# Side-chain requirements of a minibinder against DESME_11475

A tryptophan in a loop just beyond a helix was the most distinctive residue of the binding site on the UPF0102 protein DESME_11475 from Desulfitobacterium. A 74-residue minibinder was modelled against this site, and each mutation was made in the current lead, the best design at that point. All structures and binding effects described here were inferred by computation, not observed experimentally.

Target sequence: MSAGPKKERGQQGENLAAQIVVSKWLKILMRNFRCSVGEMDIIALEGNRLIFIEVRTRSTPKFGWGEESIQSKKRGRLQRIAEYFLLSRQYREWPPIRFDLIAIRWDEDNPQTKWIKGI

Starting binder sequence: QEFSRLGYFAIYLAYLLKTNYGFDDDDDVAALFKANRDQYSDDDAENTAQLKSVGFTKEQIDEYVAKGKELAAQ

Predicted complex (target, then binder):
């Protein structure tokens, strides 16, 4: 089964995001975490803080970076996803946590990326 | 300057991300390495295994280290 261009760009975007995370010396604990209330693309460690990272890939930018930041907030769902992860790893106390977005926009062969911290 | 293998790897990775993928930030890779080095092992084999688990190949890791050394020598 061959993947179409959109699926290929999605996989490329998630891999690129992981490389960006590694380039900042954050340790990736898990990729593609799934639970009953949703999913999280990358979970990484920055010192003692857990960073829950959503990755978005688009082939052509339609909106500015600020619009993605504004429209992407589902705090209750994100909090619940983090709770499921912490329980699944048997954390007794929550470490500091943060939710981030890595946005990737493809314009043919001119990709653009942005890491938006604290969404 | 003298870096570990992982340090040289990160230098080249940051260069690639900027030049090929438009990831433009002003972070100093050496300063980030110093601030976060405790998150990675001193054992090169363990660090290699960690990088492989997140999608890098052995060949990519070796290449990035070598190219990072070349960049740092400029």

In the starting model, binder residues Leu6, Ala10, Phe33, Asn36 and Tyr40 surrounded target Trp25. The binder's first helix lay along the target helix bearing Leu16 to Lys24, the following loop met target Lys24, and the third helix reached the target strand carrying Ile28 and Arg31.

## The acidic loop and the flanking helices

The first design, D27W, was predicted to be severely damaging. Binder Asp27, in the loop after the first helix, had formed a salt bridge with target Lys24, and with tryptophan there the binder could not be placed reliably. Exchanging a complementary charge for a bulky neutral ring was the likely cause.

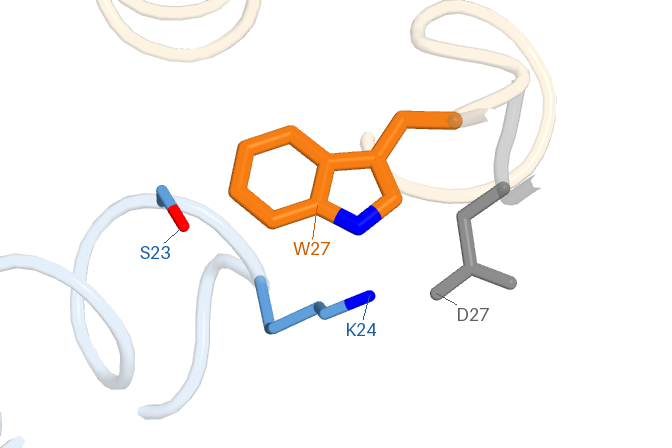
D27W beside target Ser23 and Lys24, with the old side chain in gray, the new one in orange and target residues in blue. Only one of the repeated predictions is pictured each time, with dashes for its possible hydrogen bonds; the description keeps to bonds found in a majority of the models.

In the first helix, Y21E was predicted to be harmful. Binder Tyr21 had rested against target Leu16 and Pro111, whereas the glutamate design had no well-defined binding mode. A carboxylate was probably a poor substitute for an aromatic ring on this nonpolar patch.

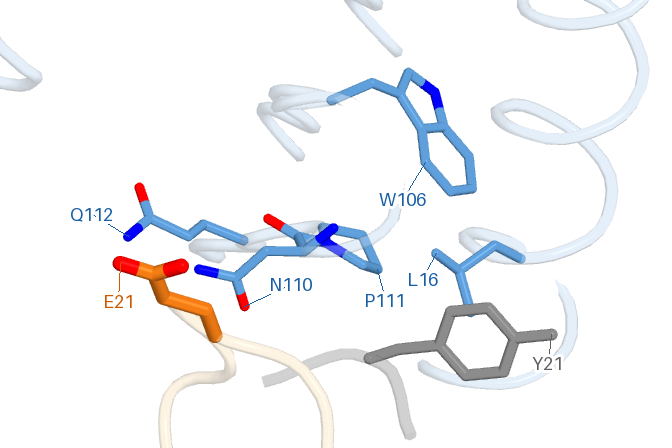
Y21E, overlaid on the earlier design's pose, with target Leu16, Trp106, Asn110, Pro111 and Gln112.

Q39R, in the second helix, was predicted to be harmless but no improvement, and was not kept. Binder Gln39 had hydrogen-bonded to the backbone of target Trp25 and Gly47 and lain against Glu46, while arginine only grazed Glu46 and Gly47. Contacts were both lost and gained elsewhere, and a new backbone hydrogen bond between binder Tyr21 and target Thr113 may have helped to compensate.

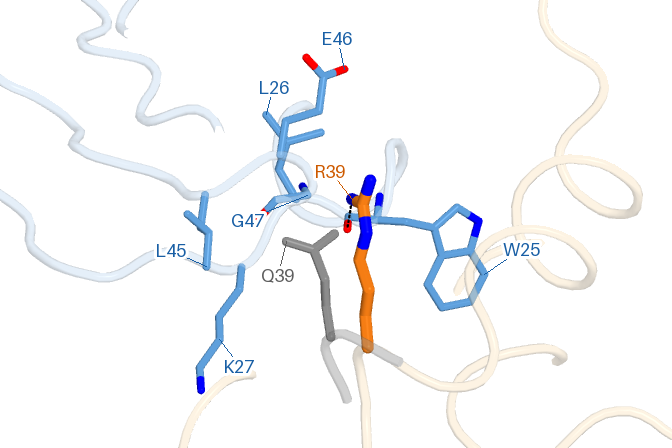
Q39R with target Trp25 to Lys27 and Leu45 to Gly47.

## The target helix, its tryptophan loop and the adjoining strand

The V54N design was predicted to be very harmful. Binder Val54, in the third helix, had leaned on target Ile28 while its backbone hydrogen-bonded to Arg31. Asparagine left the complex unresolved. Since either residue could supply the backbone bond, the loss of a nonpolar side chain seemed the better explanation.

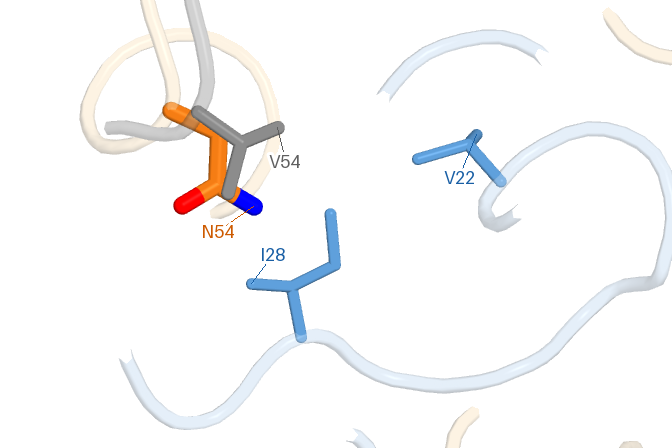
V54N, superimposed on the earlier design's pose, with target Val22 and Ile28.

Back in the first helix, L17F was predicted to be damaging. Binder Leu17 had contacted target Gln19 and Ile20, and phenylalanine extended this to Leu16 and Ser23. However, binder Leu13 lost target Gln19 and Val22, and binder Val54 left target Ile28 for Ala18 and Gln19. The larger ring appeared to gain its contacts at the expense of the surrounding fit.

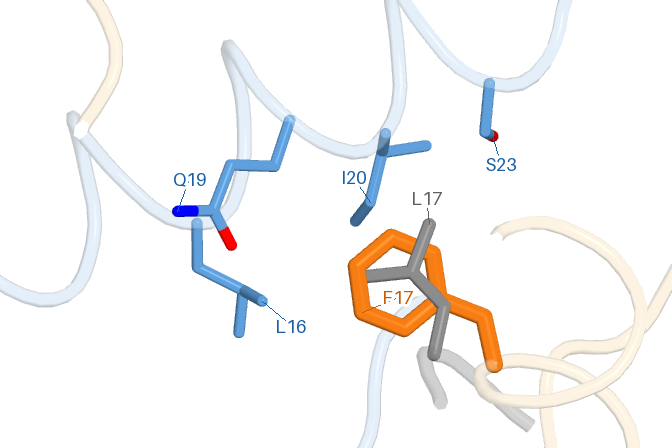
L17F against target Leu16, Gln19, Ile20 and Ser23.

N36V, in the second helix, was predicted to be highly damaging. Binder Asn36 had lain against target Trp25, and no dependable arrangement of the chains emerged with valine. Valine branches close to the backbone and lacks a hydrogen-bonding amide, and either difference could have disturbed the enclosure around the tryptophan.

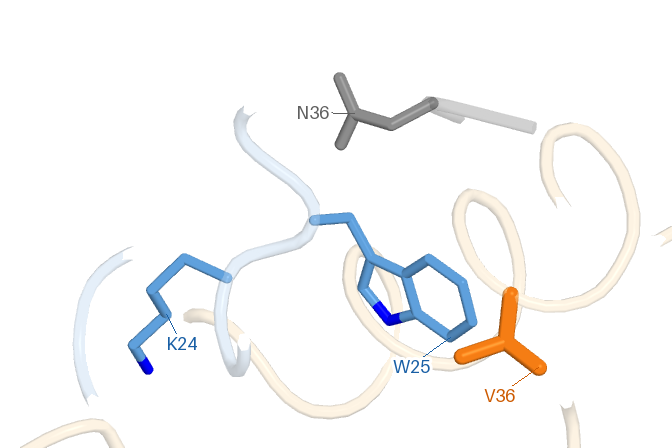
N36V, laid onto the earlier design's pose, with target Lys24 and Trp25.

The loop mutation F56W was predicted to be harmful, leaving the starting design as the current lead. Binder Phe56 had covered target Gln19 and Val22, but with tryptophan the binder's placement became uncertain. The larger indole may not have fitted against the target helix.

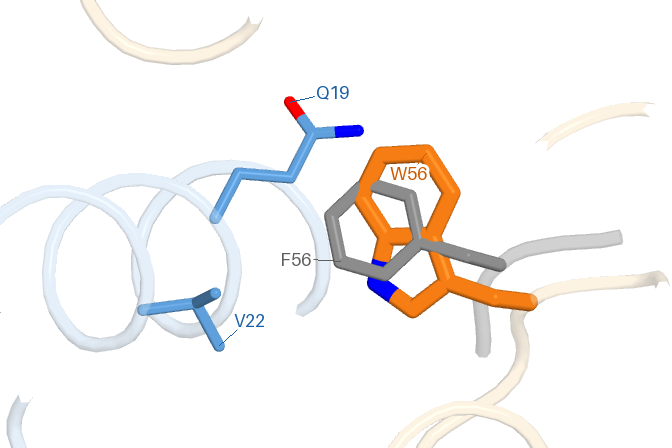
F56W near target Gln19 and Val22.

A10M, in the first helix, was predicted to be strongly advantageous, and this design became the current lead. Binder Ala10 had reached only target Trp25, whereas methionine kept that contact and extended to Val22 and Ser23. Its long, flexible, nonpolar side chain probably filled space that alanine had left between the tryptophan and the end of the target helix.

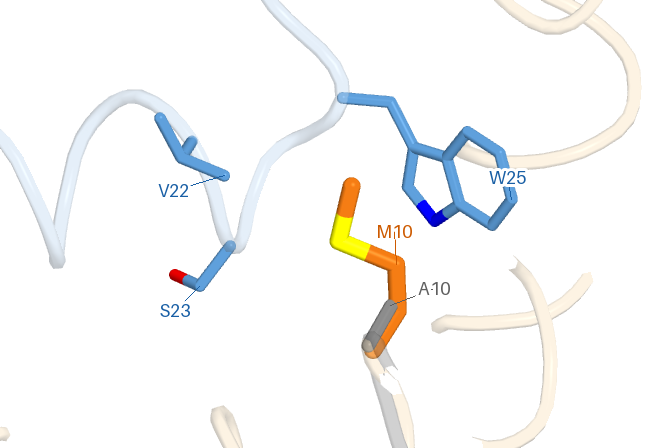
A10M with target Val22, Ser23 and Trp25.

Added to the A10M lead, the neighbouring mutation F9Q was predicted to be harmful and was discarded. Binder Phe9 had only brushed target Val22, and glutamine made no persistent target contact. Among other shifts, binder Leu13 lost target Val22 and binder Leu17 lost target Gln19. The ring may therefore have acted indirectly, holding the first helix in position.

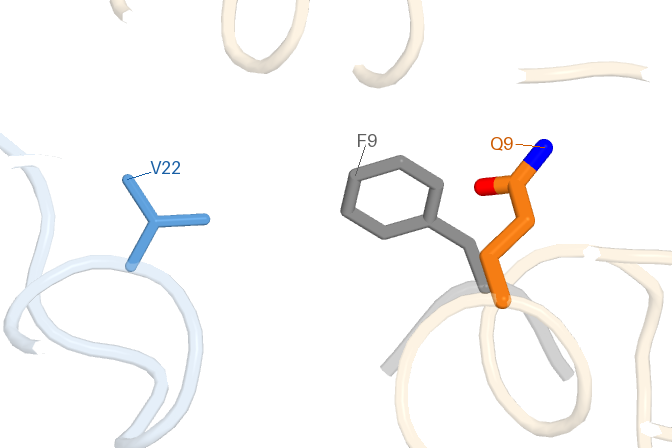
F9Q near target Val22.

In the third helix, Q50Y was predicted to be helpful, making A10M+Q50Y the current lead. In the preceding lead, binder Gln50 had touched target Lys27 but lacked its original hydrogen bond to the Ile28 backbone. Tyrosine made both interactions, plausibly because its ring could lie along the lysine's hydrocarbon stem while its hydroxyl reached the strand. Elsewhere, binder Asn36 gained a hydrogen bond to the target Trp25 backbone, and binder Asp27 and Leu32 settled against target Lys24 and Glu46, respectively.

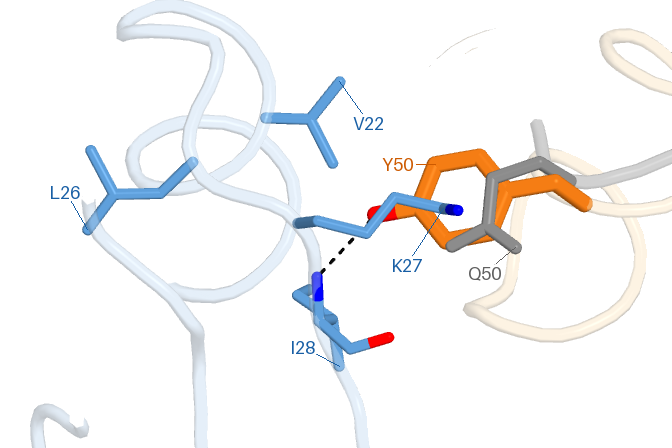
Q50Y with target Val22, Leu26, Lys27 and Ile28.

## The Gln19 and Ile20 surface and the interface rim

L17T was predicted to be tolerated, without displacing the current lead. Unlike binder Leu17, threonine contacted target Ile20 but not Gln19. Binder Tyr21 took up Gln19 through packing and a hydrogen bond, and binder Gly22 formed a backbone hydrogen bond with target Thr113, which probably offset the loss.

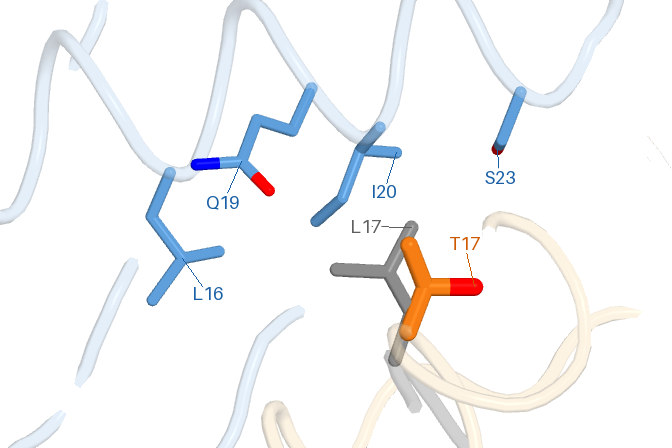
L17T facing target Leu16, Gln19, Ile20 and Ser23.

The second-helix mutation A35Q was predicted to be harmless, brought no gain and was set aside. Binder Ala35 had made only glancing contact with target Gly47, and glutamine merely skimmed Glu46 and Gly47. The position seemed too peripheral for the longer side chain to matter.

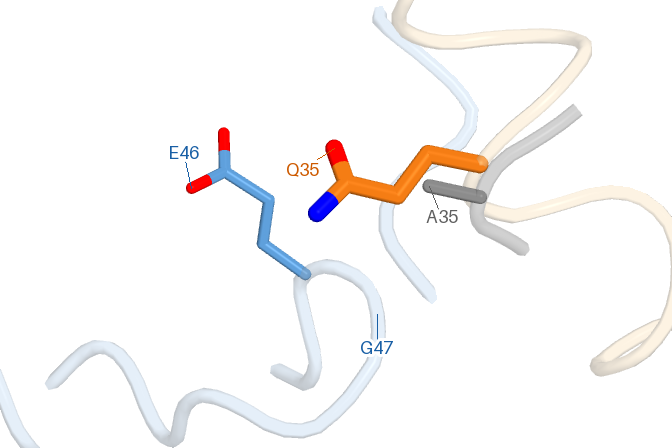
A35Q beside target Glu46 and Gly47.

Near the end of the first helix, N20Q was predicted to be neutral, and the current lead stood. Both binder Asn20 and its replacement lay at the limit of contact with target Pro111, so lengthening the amide side chain offered no evident new interaction.

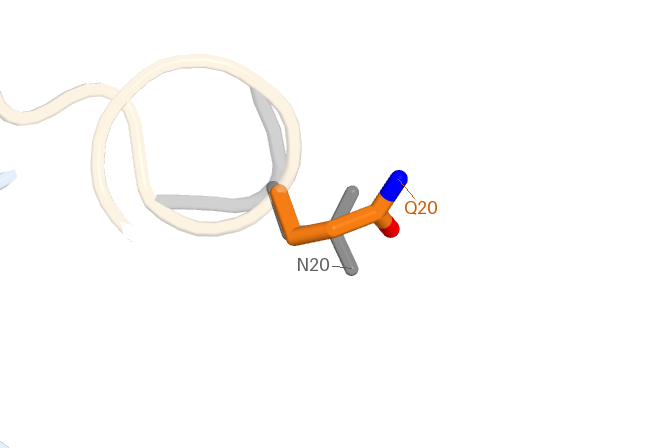
N20Q, with no target residue near enough to be drawn.

L17A was predicted to be tolerated, though not an advance worth retaining. The contacts of binder Leu17 with target Gln19 and Ile20 dwindled to a faint approach to Ile20 and Ser23. As with threonine, binder Tyr21 engaged target Gln19 and binder Gly22 bonded to the target Thr113 backbone. Neighbouring residues thus appeared able to make up for a smaller side chain here.

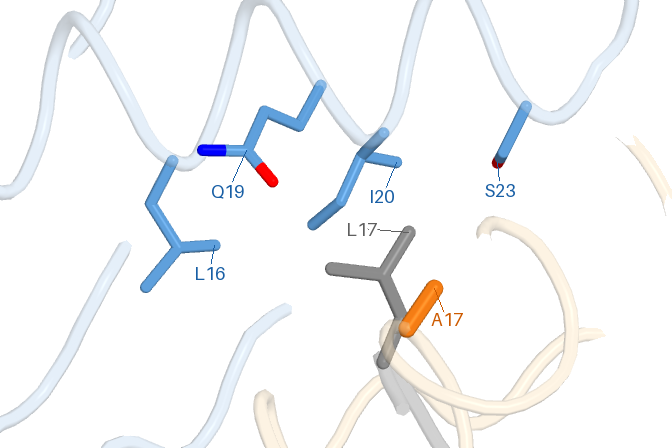
L17A opposite target Leu16, Gln19, Ile20 and Ser23.

In the loop after the first helix, F23N was predicted to be harmless and left the current lead unchanged. Binder Phe23 had nestled among target Ile20, Lys24, Thr113 and Trp115, while asparagine scarcely reached Ile20 and Thr113. The contacts did not explain why so much packing was dispensable.

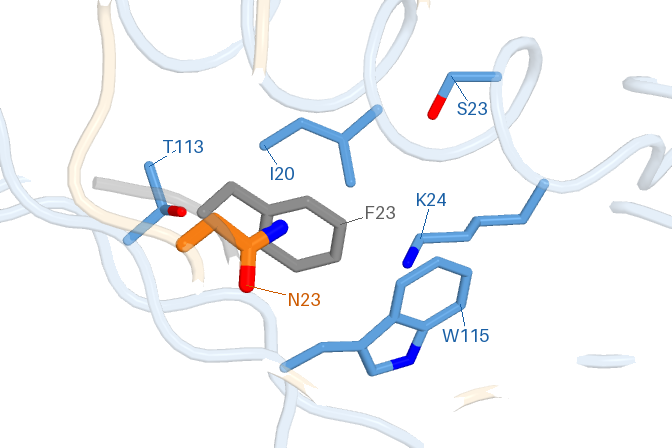
F23N with target Ile20, Ser23, Lys24, Thr113 and Trp115.

F56M was predicted to be tolerated but was not carried forward. Binder Phe56 had lain over target Gln19 and Val22, whereas methionine kept only a light touch on Gln19. Some packing was lost elsewhere, perhaps balanced by new hydrogen bonds from binder Tyr64 to target Gln19 and from binder Gln39 to the target Leu45 backbone. Together with F56W, made in an earlier lead, this suggested that the position accepted reduced bulk more readily than added bulk.

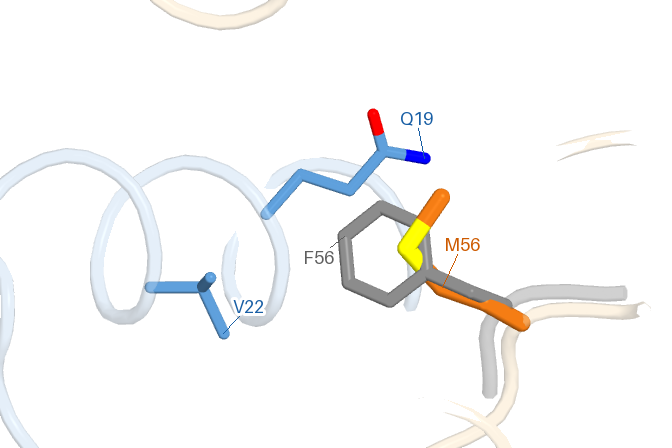
F56M beside target Gln19 and Val22.

The L17I design was predicted to be neutral and was not adopted. Isoleucine preserved the contacts of binder Leu17 with target Gln19 and Ile20, as might be expected of a nonpolar side chain of the same size.

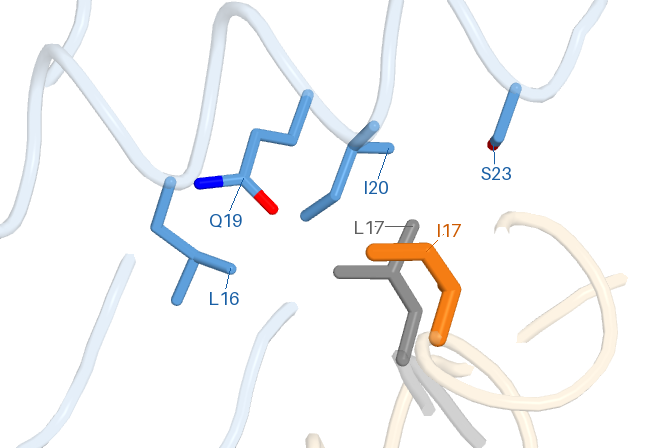
L17I with target Leu16, Gln19, Ile20 and Ser23.

## The interface as a whole

The best design overall was A10M+Q50Y. Its interface was modelled with confidence, and the pair of mutations was predicted to be strongly advantageous relative to the start.

Final binder sequence: QEFSRLGYFMIYLAYLLKTNYGFDDDDDVAALFKANRDQYSDDDAENTAYLKSVGFTKEQIDEYVAKGKELAAQ

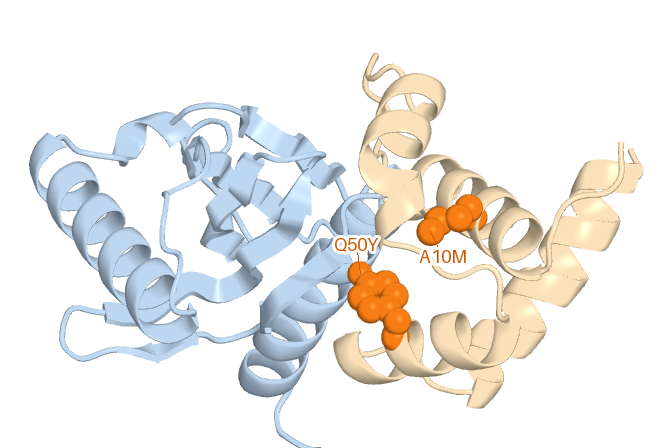
The final complex, with the target in pale blue, the binder in pale orange and the side chains changed by A10M+Q50Y as orange spheres.

The predictions favored a binder that closely enclosed target Trp25. The largest gain came from a flexible nonpolar methionine at binder position 10, spanning target Trp25 and Val22. Binder Leu6, Phe33 and Tyr40 also lined the enclosure, although they were never varied. Asparagine was much preferred to valine at binder position 36, where in the final model it hydrogen-bonded to the backbone of target Trp25, Leu45 and Gly47.

Around this centre, the models favored binder Tyr50 against target Lys27 and the Ile28 backbone, nonpolar binder Val54 on target Ile28, and acidic binder Asp27, which paired with target Lys24 and Lys117 in the final complex. Aromatic residues at binder positions 9 and 21 fared better than the polar replacements tried.

The changes to avoid, by these predictions, were polar substitutions at binder positions 9, 21 and 54, the hydrophobic replacements tried at 27 and 36, and added aromatic bulk at 17 and 56. Smaller side chains at 17 and 56, like the mutations tried at 20, 23, 35 and 39, were predicted to be tolerated without improving binding.